# Nanobody recognition of a bacterial acyl-CoA-binding protein

The target was a bacterial acyl-CoA-binding protein: MSDLQARFEEAVAQSKTLPERPDNFTLLRIYALFKQGTEGDVSGTRPGMTDFVGRAKFDAWEMLKGKSKEEAQEAYVALVDELKG

The starting binder was a nanobody, numbered here sequentially along its chain: QVQLVESGGGLVQAGGSLRLSCAASGFTDYVFASGWYRQAPGKQRELVAAILSDGSTNYGDSVKGRFTISRGNAKNTVYLQMNSLSVEDTAVYYCARILLGIGEDGGLATPDYWGQGTQVTVSS

The predicted pose of the binder on its target:
Amino acid sequence: MSDLQARFEEAVAQSKTLPERPDNFTLLRIYALFKQGTEGDVSGTRPGMTDFVGRAKFDAWEMLKGKSKEEAQEAYVALVDELKG
Amino acid sequence: QVQLVESGGGLVQAGGSLRLSCAASGFTDYVFASGWYRQAPGKQRELVAAILSDGSTNYGDSVKGRFTISRGNAKNTVYLQMNSLSVEDTAVYYCARILLGIGEDGGLATPDYWGQGTQVTVSS
């Protein structure tokens, strides 16, 4: 297990016990970095207008298109570290 | 505890107007989306209108231009102004709130909350 992979897995666990709830923008960014770091670039079609949660998830993930899994994992770790305070 | 209570439903003649209210109590200050859905007998529940936390709105095609969703000054109440009502608008109207959170897998959880519904009946 790489050092980055270990840090990423630890950050994922810590995201579930943050001292304060992040705002909605930050929650979507956490989600997007998680998806980019685990699955890479966004796939599929943008959900329809009535699925506004799905659209927000897709759009947030799509903004990270082209970022490597490793870059996304580093950004995820940094974001969670910042939110821990 | 989040609780949603609809009010303002009732019987109205075609061409008339109604204003529905959805009052929320509890911990909903981080709401992602507030919406109104409706279900007519024998039909599936369908989106009527939604207002997202960024202020953007979405409407079902059949209600565009006639219905308006808005938030009250206190932000705990969401309204649906329904104008130019027709018999096809007869349904039980439900309000909903959708939140965002961290999922158990580290992804995104999207819990939703629903009111009990209020009947709107449009007579010709």
């Amino acid at each position: 297990m790489s050092d980055l992979q270990a840090r990423f897995e630890e950050a994922v666990a810590q995201s579930k016990t943050l001292p304060e709830r992040p705002d909605n923008f930050t929650l979507l960014r956490i989600y997007a970095l998680f998806k980019q770091g685990t699955e890479g670039d966004v796939s599929g079609t943008r959900p329809g207008m009535t699925d506004f949660v799905g659209r927000a998830k897709f759009d947030a993930w799509e903004m990270l298109k082209g970022k490597s899994k490793e870059e996304a994992q580093e950004a995820y770790v940094a974001l969670v570290d910042e939110l821990k305070g | 505890q989040v609780q949603l209570v609809e009010s303002g439903g009732g019987l109205v003649q075609a061409g008339g107007s109604l204003r529905l209210s959805c009052a929320a109590s509890g911990f909903t200050d981080y709401v992602f989306a507030s919406g109104w859905y409706r279900q007519a007998p024998g039909k599936q529940r369908e989106l009527v209108a939604a207002i997202l936390s960024d202020g953007s709105t979405n409407y079902g095609d059949s209600v565009k231009g006639r219905f308006t969703i808005s938030r009250g000054n206190a932000k705990n109440t969401v309204y649906l102004q329904m104008n130019s009502l027709s018999v096809e608008d007869t349904a039980v109207y439900y309000c909903a709130r959708i939140l965002l959170g961290i999922g158990e897998d580290g992804g995104l959880a999207t819990p939703d909350y629903w009111g009990q519904g209020t009947q709107v009946t449009v007579s010709s």

All structures and effects on binding were computational predictions, and none was measured.

## CDR1 and the neighboring loops

Trial 1, V31E/F32T, made the modelled interaction much weaker. In the starting design, binder V31 had formed a backbone hydrogen bond to target N24, and binder F32 had rested against target V53 and A56. The variant could not be placed reliably. Losing an aromatic ring from a nonpolar patch was a plausible cause, though the new charge may also have mattered.

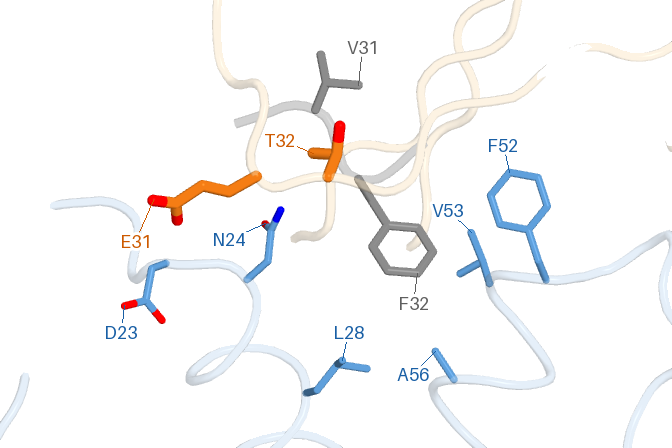
V31E/F32T near target N24, V53 and A56, with old side chains in gray, new ones in orange and target residues in blue. Each close-up shows one of several predicted models, with close polar atoms joined by dashes; the description keeps to bonds found in a majority of the models.

Trial 2, G106S/T110I, was computed to be unfavorable. Binder G106 had only grazed the target, while T110 had leaned on target V53, and neither replacement held a steady contact. The backbone hydrogen bond from binder Y30 to target R21 also disappeared, suggesting a shift that reached beyond CDR3.

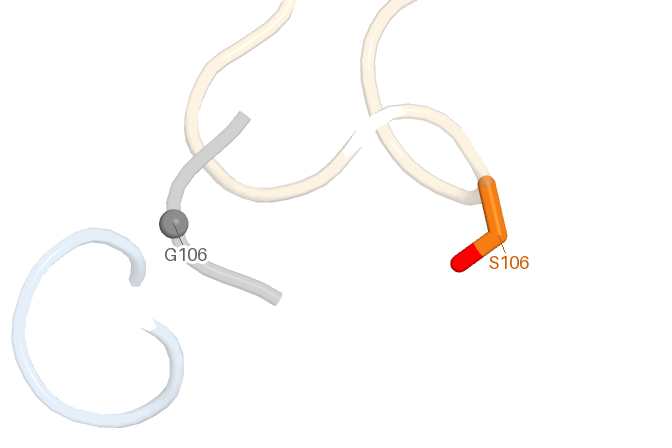
G106S, with the old binder laid onto the new pose and no target residue close enough to draw.

In trial 3, Y30I/F32Y/L108R was predicted to be strongly deleterious. Binder Y30 had met target R21, and L108 had lain against target L27, Y31 and K57. No trustworthy pose emerged. An arginine near target K57 could have been repelled, and the hydroxyl added at binder position 32 may have suited its nonpolar surroundings poorly.

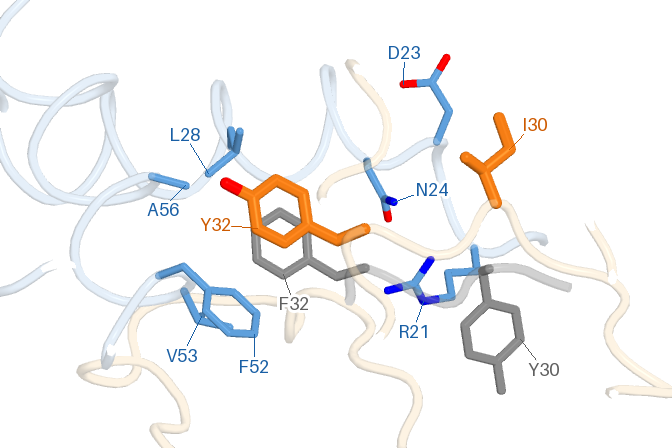
Y30I and F32Y, shown with target R21, N24, V53 and A56.

Y30D/L52F, in trial 4, was predicted to be neutral and was not kept. Binder D30 lost the backbone hydrogen bond to target R21 and only brushed R21 and N24. The new phenylalanine at binder position 52 met target F52 as the leucine had, so this contact appeared to accept either hydrophobic side chain.

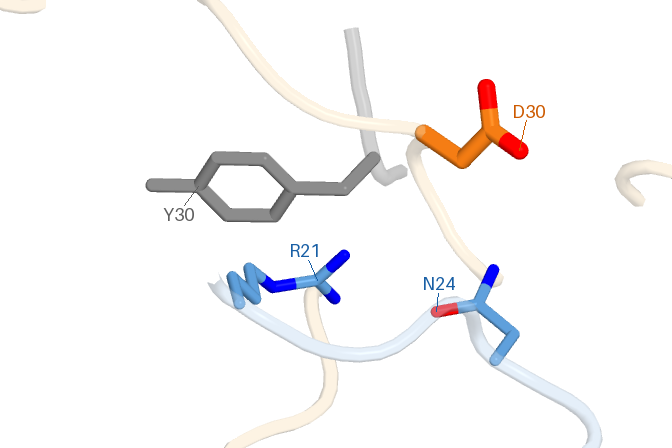
Y30D beside target R21 and N24.

With F32P/L52I/G103A in trial 5, the modelled interaction became far weaker. Binder F32 and L52 had covered target F52, V53 and A56, while G103 had skimmed target K16. The new arrangement was uncertain. Proline both removed the aromatic ring and constrained the CDR1 backbone, but its effect could not be separated from the other swaps.

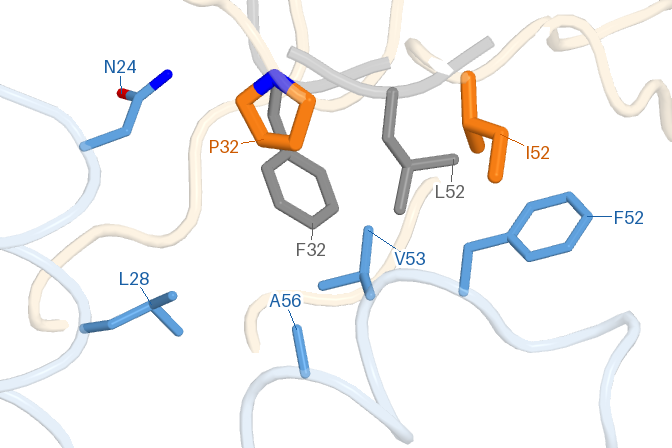
F32P and L52I, with target F52, V53 and A56.

Trial 6 combined F32N/Y59Q/E104Y and was computed to be highly unfavorable. Binder Y59 had made no lasting contact, whereas E104 had formed a backbone hydrogen bond to target K16. No dependable pose was found, so it remained an inference that polar asparagine poorly replaced the binder's ring against target V53 and A56.

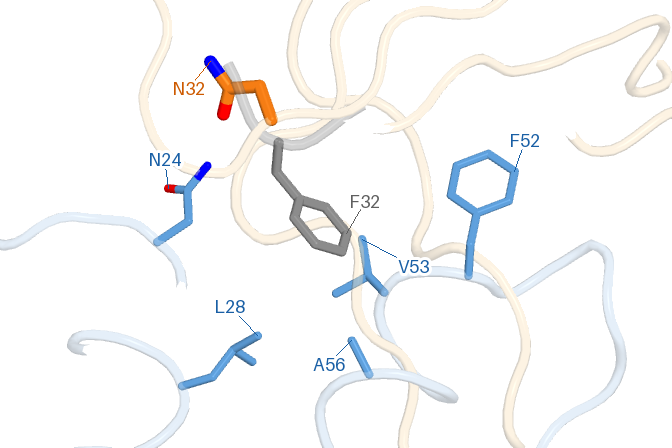
F32N, with the variant laid onto the earlier design's pose near target F52, V53 and A56.

Y30K/L100V/L108Y greatly weakened the modelled interaction in trial 7. Binder L100 had touched target N24 and L28, and L108 had covered target L27, Y31 and K57. Shortening one leucine and enlarging the other may have spoiled the fit against these helices, although the variant's placement was too uncertain to show it.

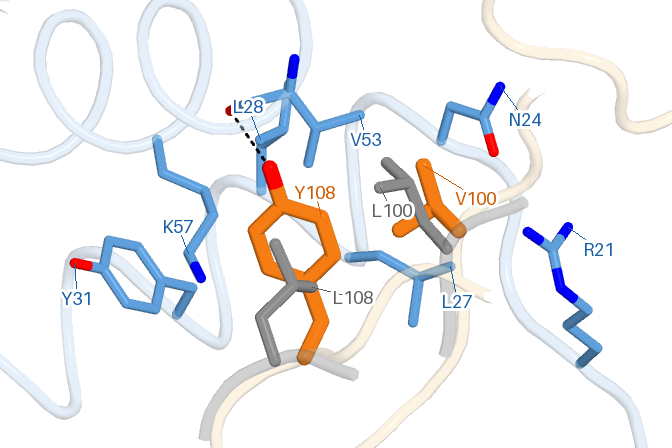
L100V and L108Y among target N24, L27, L28, Y31 and K57.

Trial 8, Y30Q/F32I/G107L, was predicted to be severely deleterious. Binder G107 had lain at the edge of target Y31 and F34, where leucine may have lacked room. Isoleucine kept binder position 32 hydrophobic but gave up the flat ring. With no reliable complex, neither explanation could be checked.

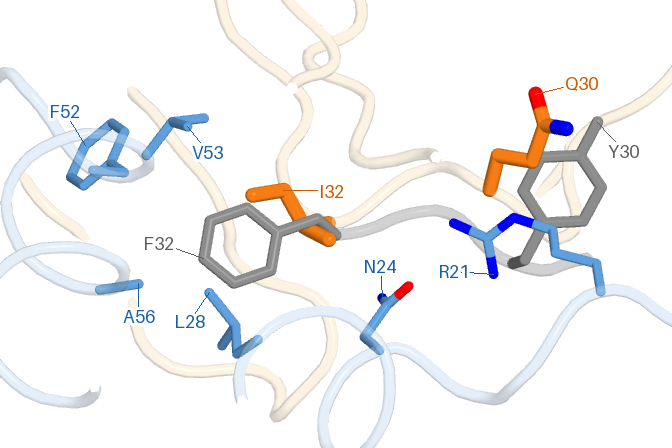
Y30Q and F32I, with target R21, N24, V53 and A56.

## The middle of CDR3 and the flank of CDR2

In trial 9, Y30R/S53Q/I102W made the modelled interaction weaker. Binder Q53 gained a hydrogen bond to target N24, but R30 brought a like charge close to target R21. Binder I102 had nestled among target S15, K16, L27 and I30; tryptophan kept L27 but otherwise met L18, R21 and P22. Binder E104 also lost its backbone bond to target K16. Repulsion and bulk may have outweighed the gains, which included a salt bridge from binder D105 to target K57.

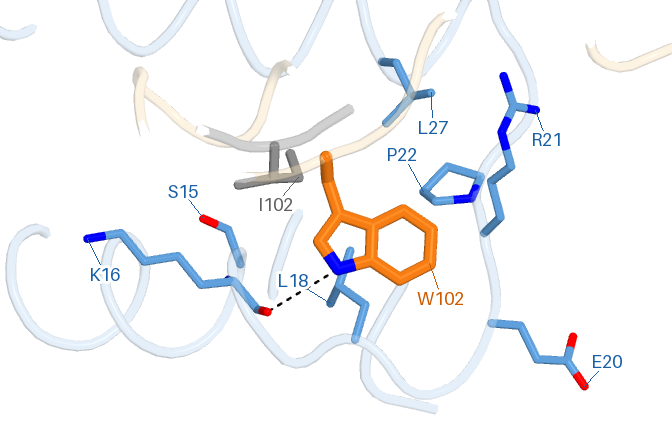
I102W, with target S15, K16, L18, R21, P22 and L27.

The single swap Y59I left the modelled interaction essentially unchanged in trial 10, and the starting design remained the current lead. Neither side chain made steady contact with the target, which probably explained the tolerance.

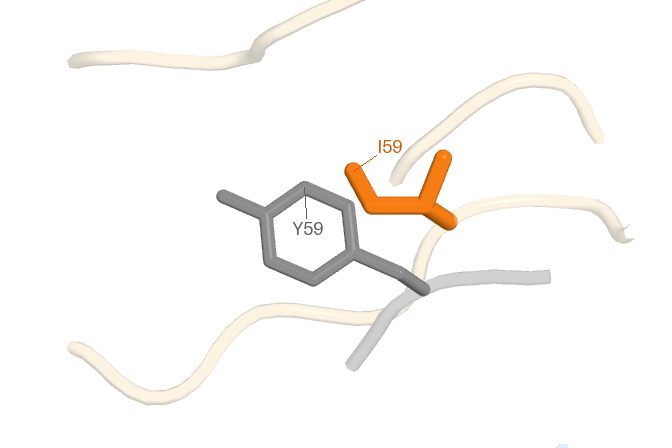
Y59I, with no target residue near enough to be drawn.

Trial 11, I102Q, was predicted to be beneficial and became the current lead. Glutamine gave up isoleucine's contacts with target L27 and I30, but hydrogen-bonded to the backbone of target S15 and lay against K16 and P22. Nearby, binder E104 gained a salt bridge to target K16. These polar links apparently compensated for losses elsewhere, including the contacts of binder A33 and I98 with target F52.

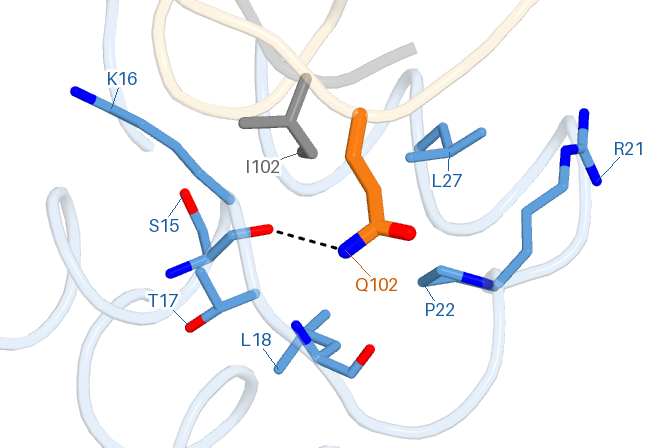
I102Q beside target S15, K16, P22 and L27.

Made on this new lead, V31N/G107T/T110M was computed to be very unfavorable in trial 12. Binder V31 had lightly touched target N24, G107 had skirted target S15, L27, I30 and Y76, and T110 had met target V53. The variant had no reliable pose. Crowding by the larger CDR3 side chains was one possible reason.

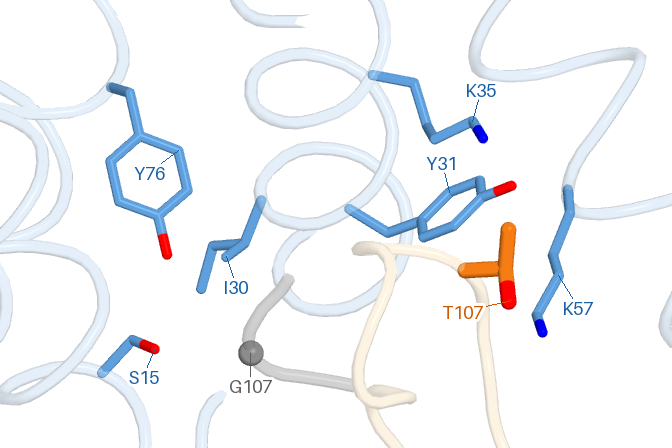
G107T, with the variant laid onto the earlier design's pose near target S15, I30, Y31 and Y76.

## CDR2 and the two sides of CDR3

S53F alone, in trial 13, weakened the modelled interaction. Binder S53 had made no steady contact, whereas phenylalanine reached target N24 and F25. The contacts did not explain the decline, and added packing was evidently no guarantee of improvement.

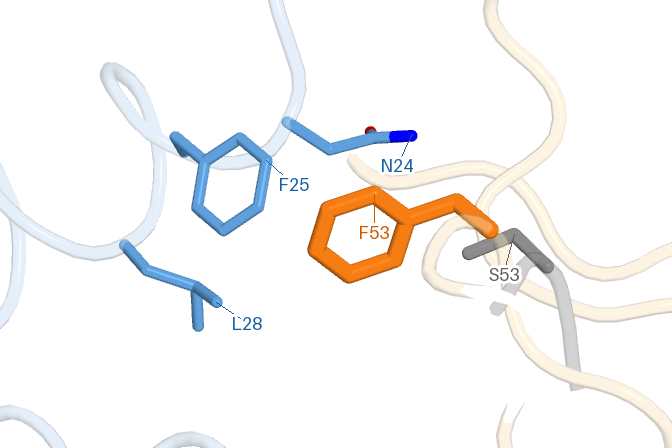
S53F next to target N24, F25 and L28.

Trial 14, S53F/T110V, was predicted to be strongly deleterious. Binder F53 met target N24, F25 and L28, but V110 lost threonine's contact with target V53. Binder F32 and N58 also left target F52, although A33 regained it. The two swaps together may have tilted the binder, since this variant fell further than S53F alone.

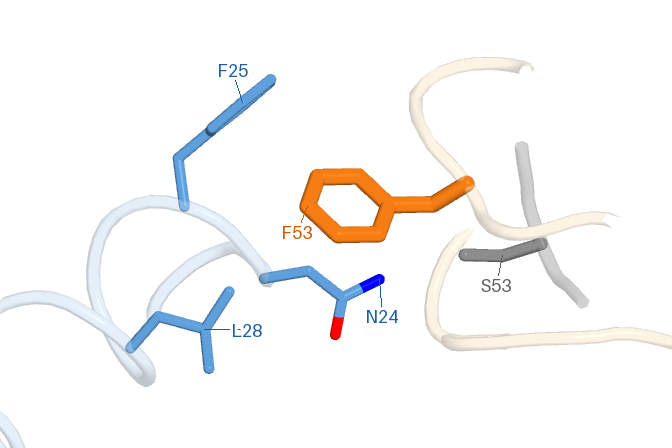
S53F in the paired variant, with target N24, F25 and L28.

The modelled interaction was much weaker with I98F/Q102L/L108D in trial 15. Binder F98 added target F52 to its contact with V53, while L102 lost the hydrogen bond to target S15. Binder D108 abandoned leucine's contacts with target L27, Y31 and K57 and merely grazed V53. A short, charged side chain at this largely hydrophobic site was a likely cost, though it was not tested alone.

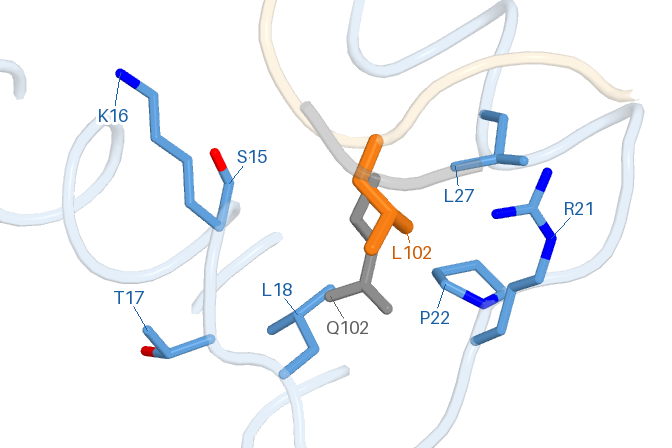
Q102L, with target S15, K16, P22 and L27.

Q102I/T110V was computed to be favorable in trial 16, and both swaps were carried forward. The restored binder I102 again met target S15, K16, L27 and I30, while V110 held target V53. Binder A33 and I98 regained target F52, and Y30 recovered its backbone bond to target R21.

The current lead now differed from the start only by T110V, so that swap accounted for the net gain. Valine has threonine's shape with a methyl in place of the hydroxyl, which plausibly suited nonpolar target V53. The advantage seemed to depend on context, because alongside binder F53 and Q102 the same valine had lost this contact.

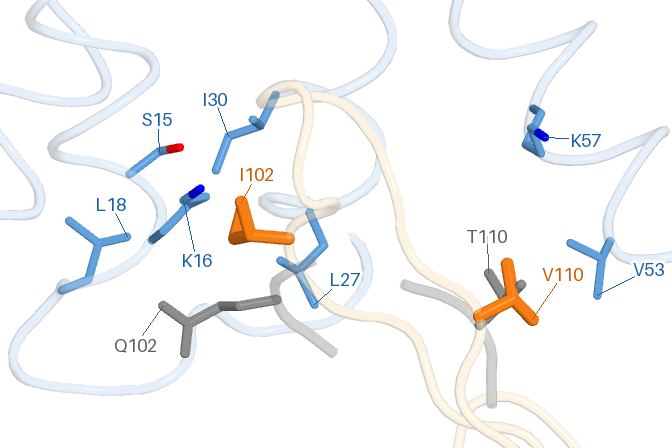
Q102I/T110V, with target S15, K16, L27, I30 and V53.

Trial 17, Y30N/S53F/N58V, strengthened the modelled interaction and became the current lead. Binder N30 kept the backbone bond to target R21 and added contact with D23, while F53 lay against target N24 and F25. Binder V58 exchanged a hydrogen bond to the backbone of target M49 for packing against T50, keeping contact with F52. No single swap could be credited. Given its earlier showings, S53F either benefited from its new background or was carried by its partners.

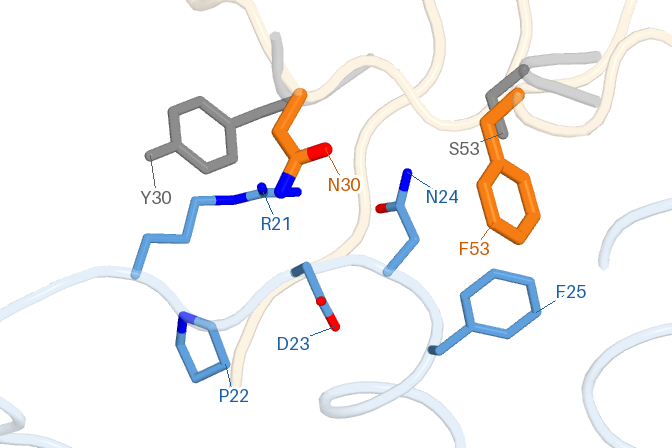
Y30N and S53F beside target R21, D23, N24 and F25.

## The surfaces around target F52 and L28

In trial 18, F32L/L52F was computed to be highly unfavorable. Binder F32 had spanned target N24, F52, V53 and A56, with binder L52 also against target F52. The variant could not be positioned with confidence. Because L52F had been tolerated in trial 4, suspicion fell on the loss of the ring at binder position 32, although the backgrounds differed.

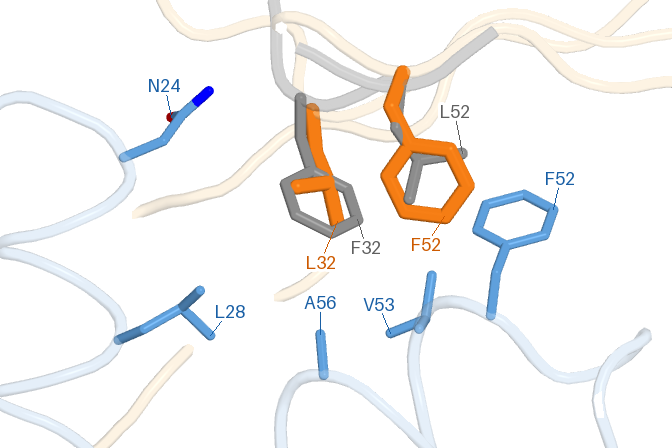
F32L/L52F, with target N24, F52, V53 and A56.

L100N/E104W made the modelled interaction far weaker in trial 19. Binder L100 had covered target N24, L27 and L28 and formed a backbone bond to R21, while E104 had made one to target K16. No dependable pose resulted. A polar amide against the target's leucines, or a bulky ring near its K16, could have been responsible.

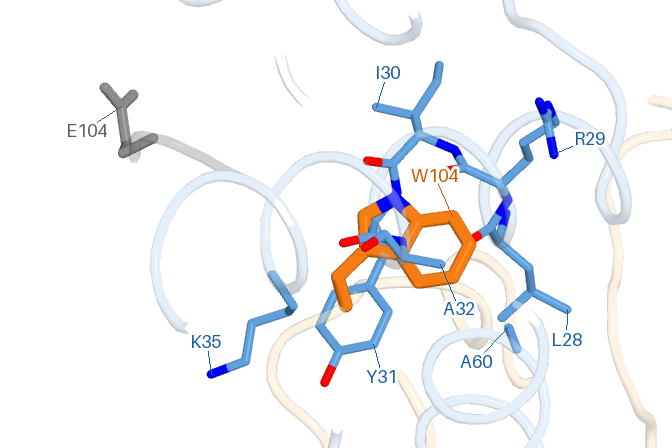
E104W, with the variant laid onto the earlier design's pose near target L28, Y31 and K35.

## The interface as a whole

The best design was that of trial 17, which carried Y30N/S53F/N58V/T110V. Its interface was modelled with confidence, and its predicted interaction was far stronger than the starting design's.

Its sequence was: QVQLVESGGGLVQAGGSLRLSCAASGFTDNVFASGWYRQAPGKQRELVAAILFDGSTVYGDSVKGRFTISRGNAKNTVYLQMNSLSVEDTAVYYCARILLGIGEDGGLAVPDYWGQGTQVTVSS

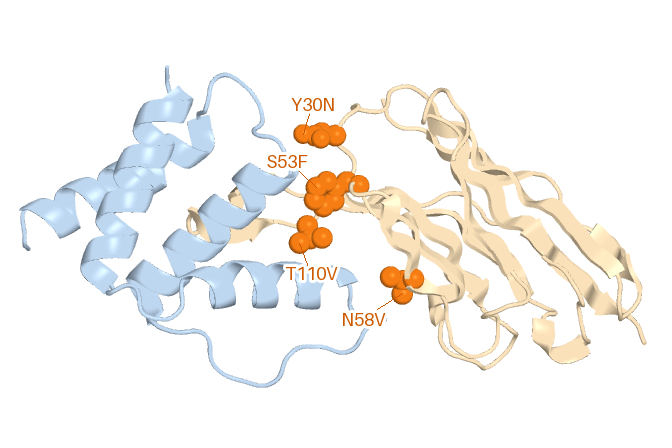
The whole final complex, with the target in pale blue, the binder in pale orange and side chains that differ from the start as orange spheres.

The predictions favored hydrophobic cover over two target surfaces. Around target T50, F52, V53 and A56, the binder supplied F32, A33, L47, A50, L52, V58, I98 and V110. Phenylalanine appeared the safest choice at binder position 32, since every variant replacing it fared far worse, though always with other swaps present. Position 110 did best with compact valine, provided it still reached target V53.

Along target L27, L28, I30 and Y31, the predictions favored the aliphatic binder residues L100, I102 and L108. Position 102 also accepted glutamine, which bonded to the target backbone and outperformed isoleucine when position 110 was threonine. Backbone hydrogen bonds from binder positions 30, 31, 100 and 104 to target R21, N24 and K16 completed the interface. Binder positions 30 and 59 allowed some variation, while phenylalanine at 53 was part of a gain only alongside N30 and V58.

The changes to avoid, inferred mostly from combined swaps, were replacing binder F32, putting polar or charged residues in place of L100 or L108, enlarging the CDR3 glycines, and bringing positive charge close to target R21.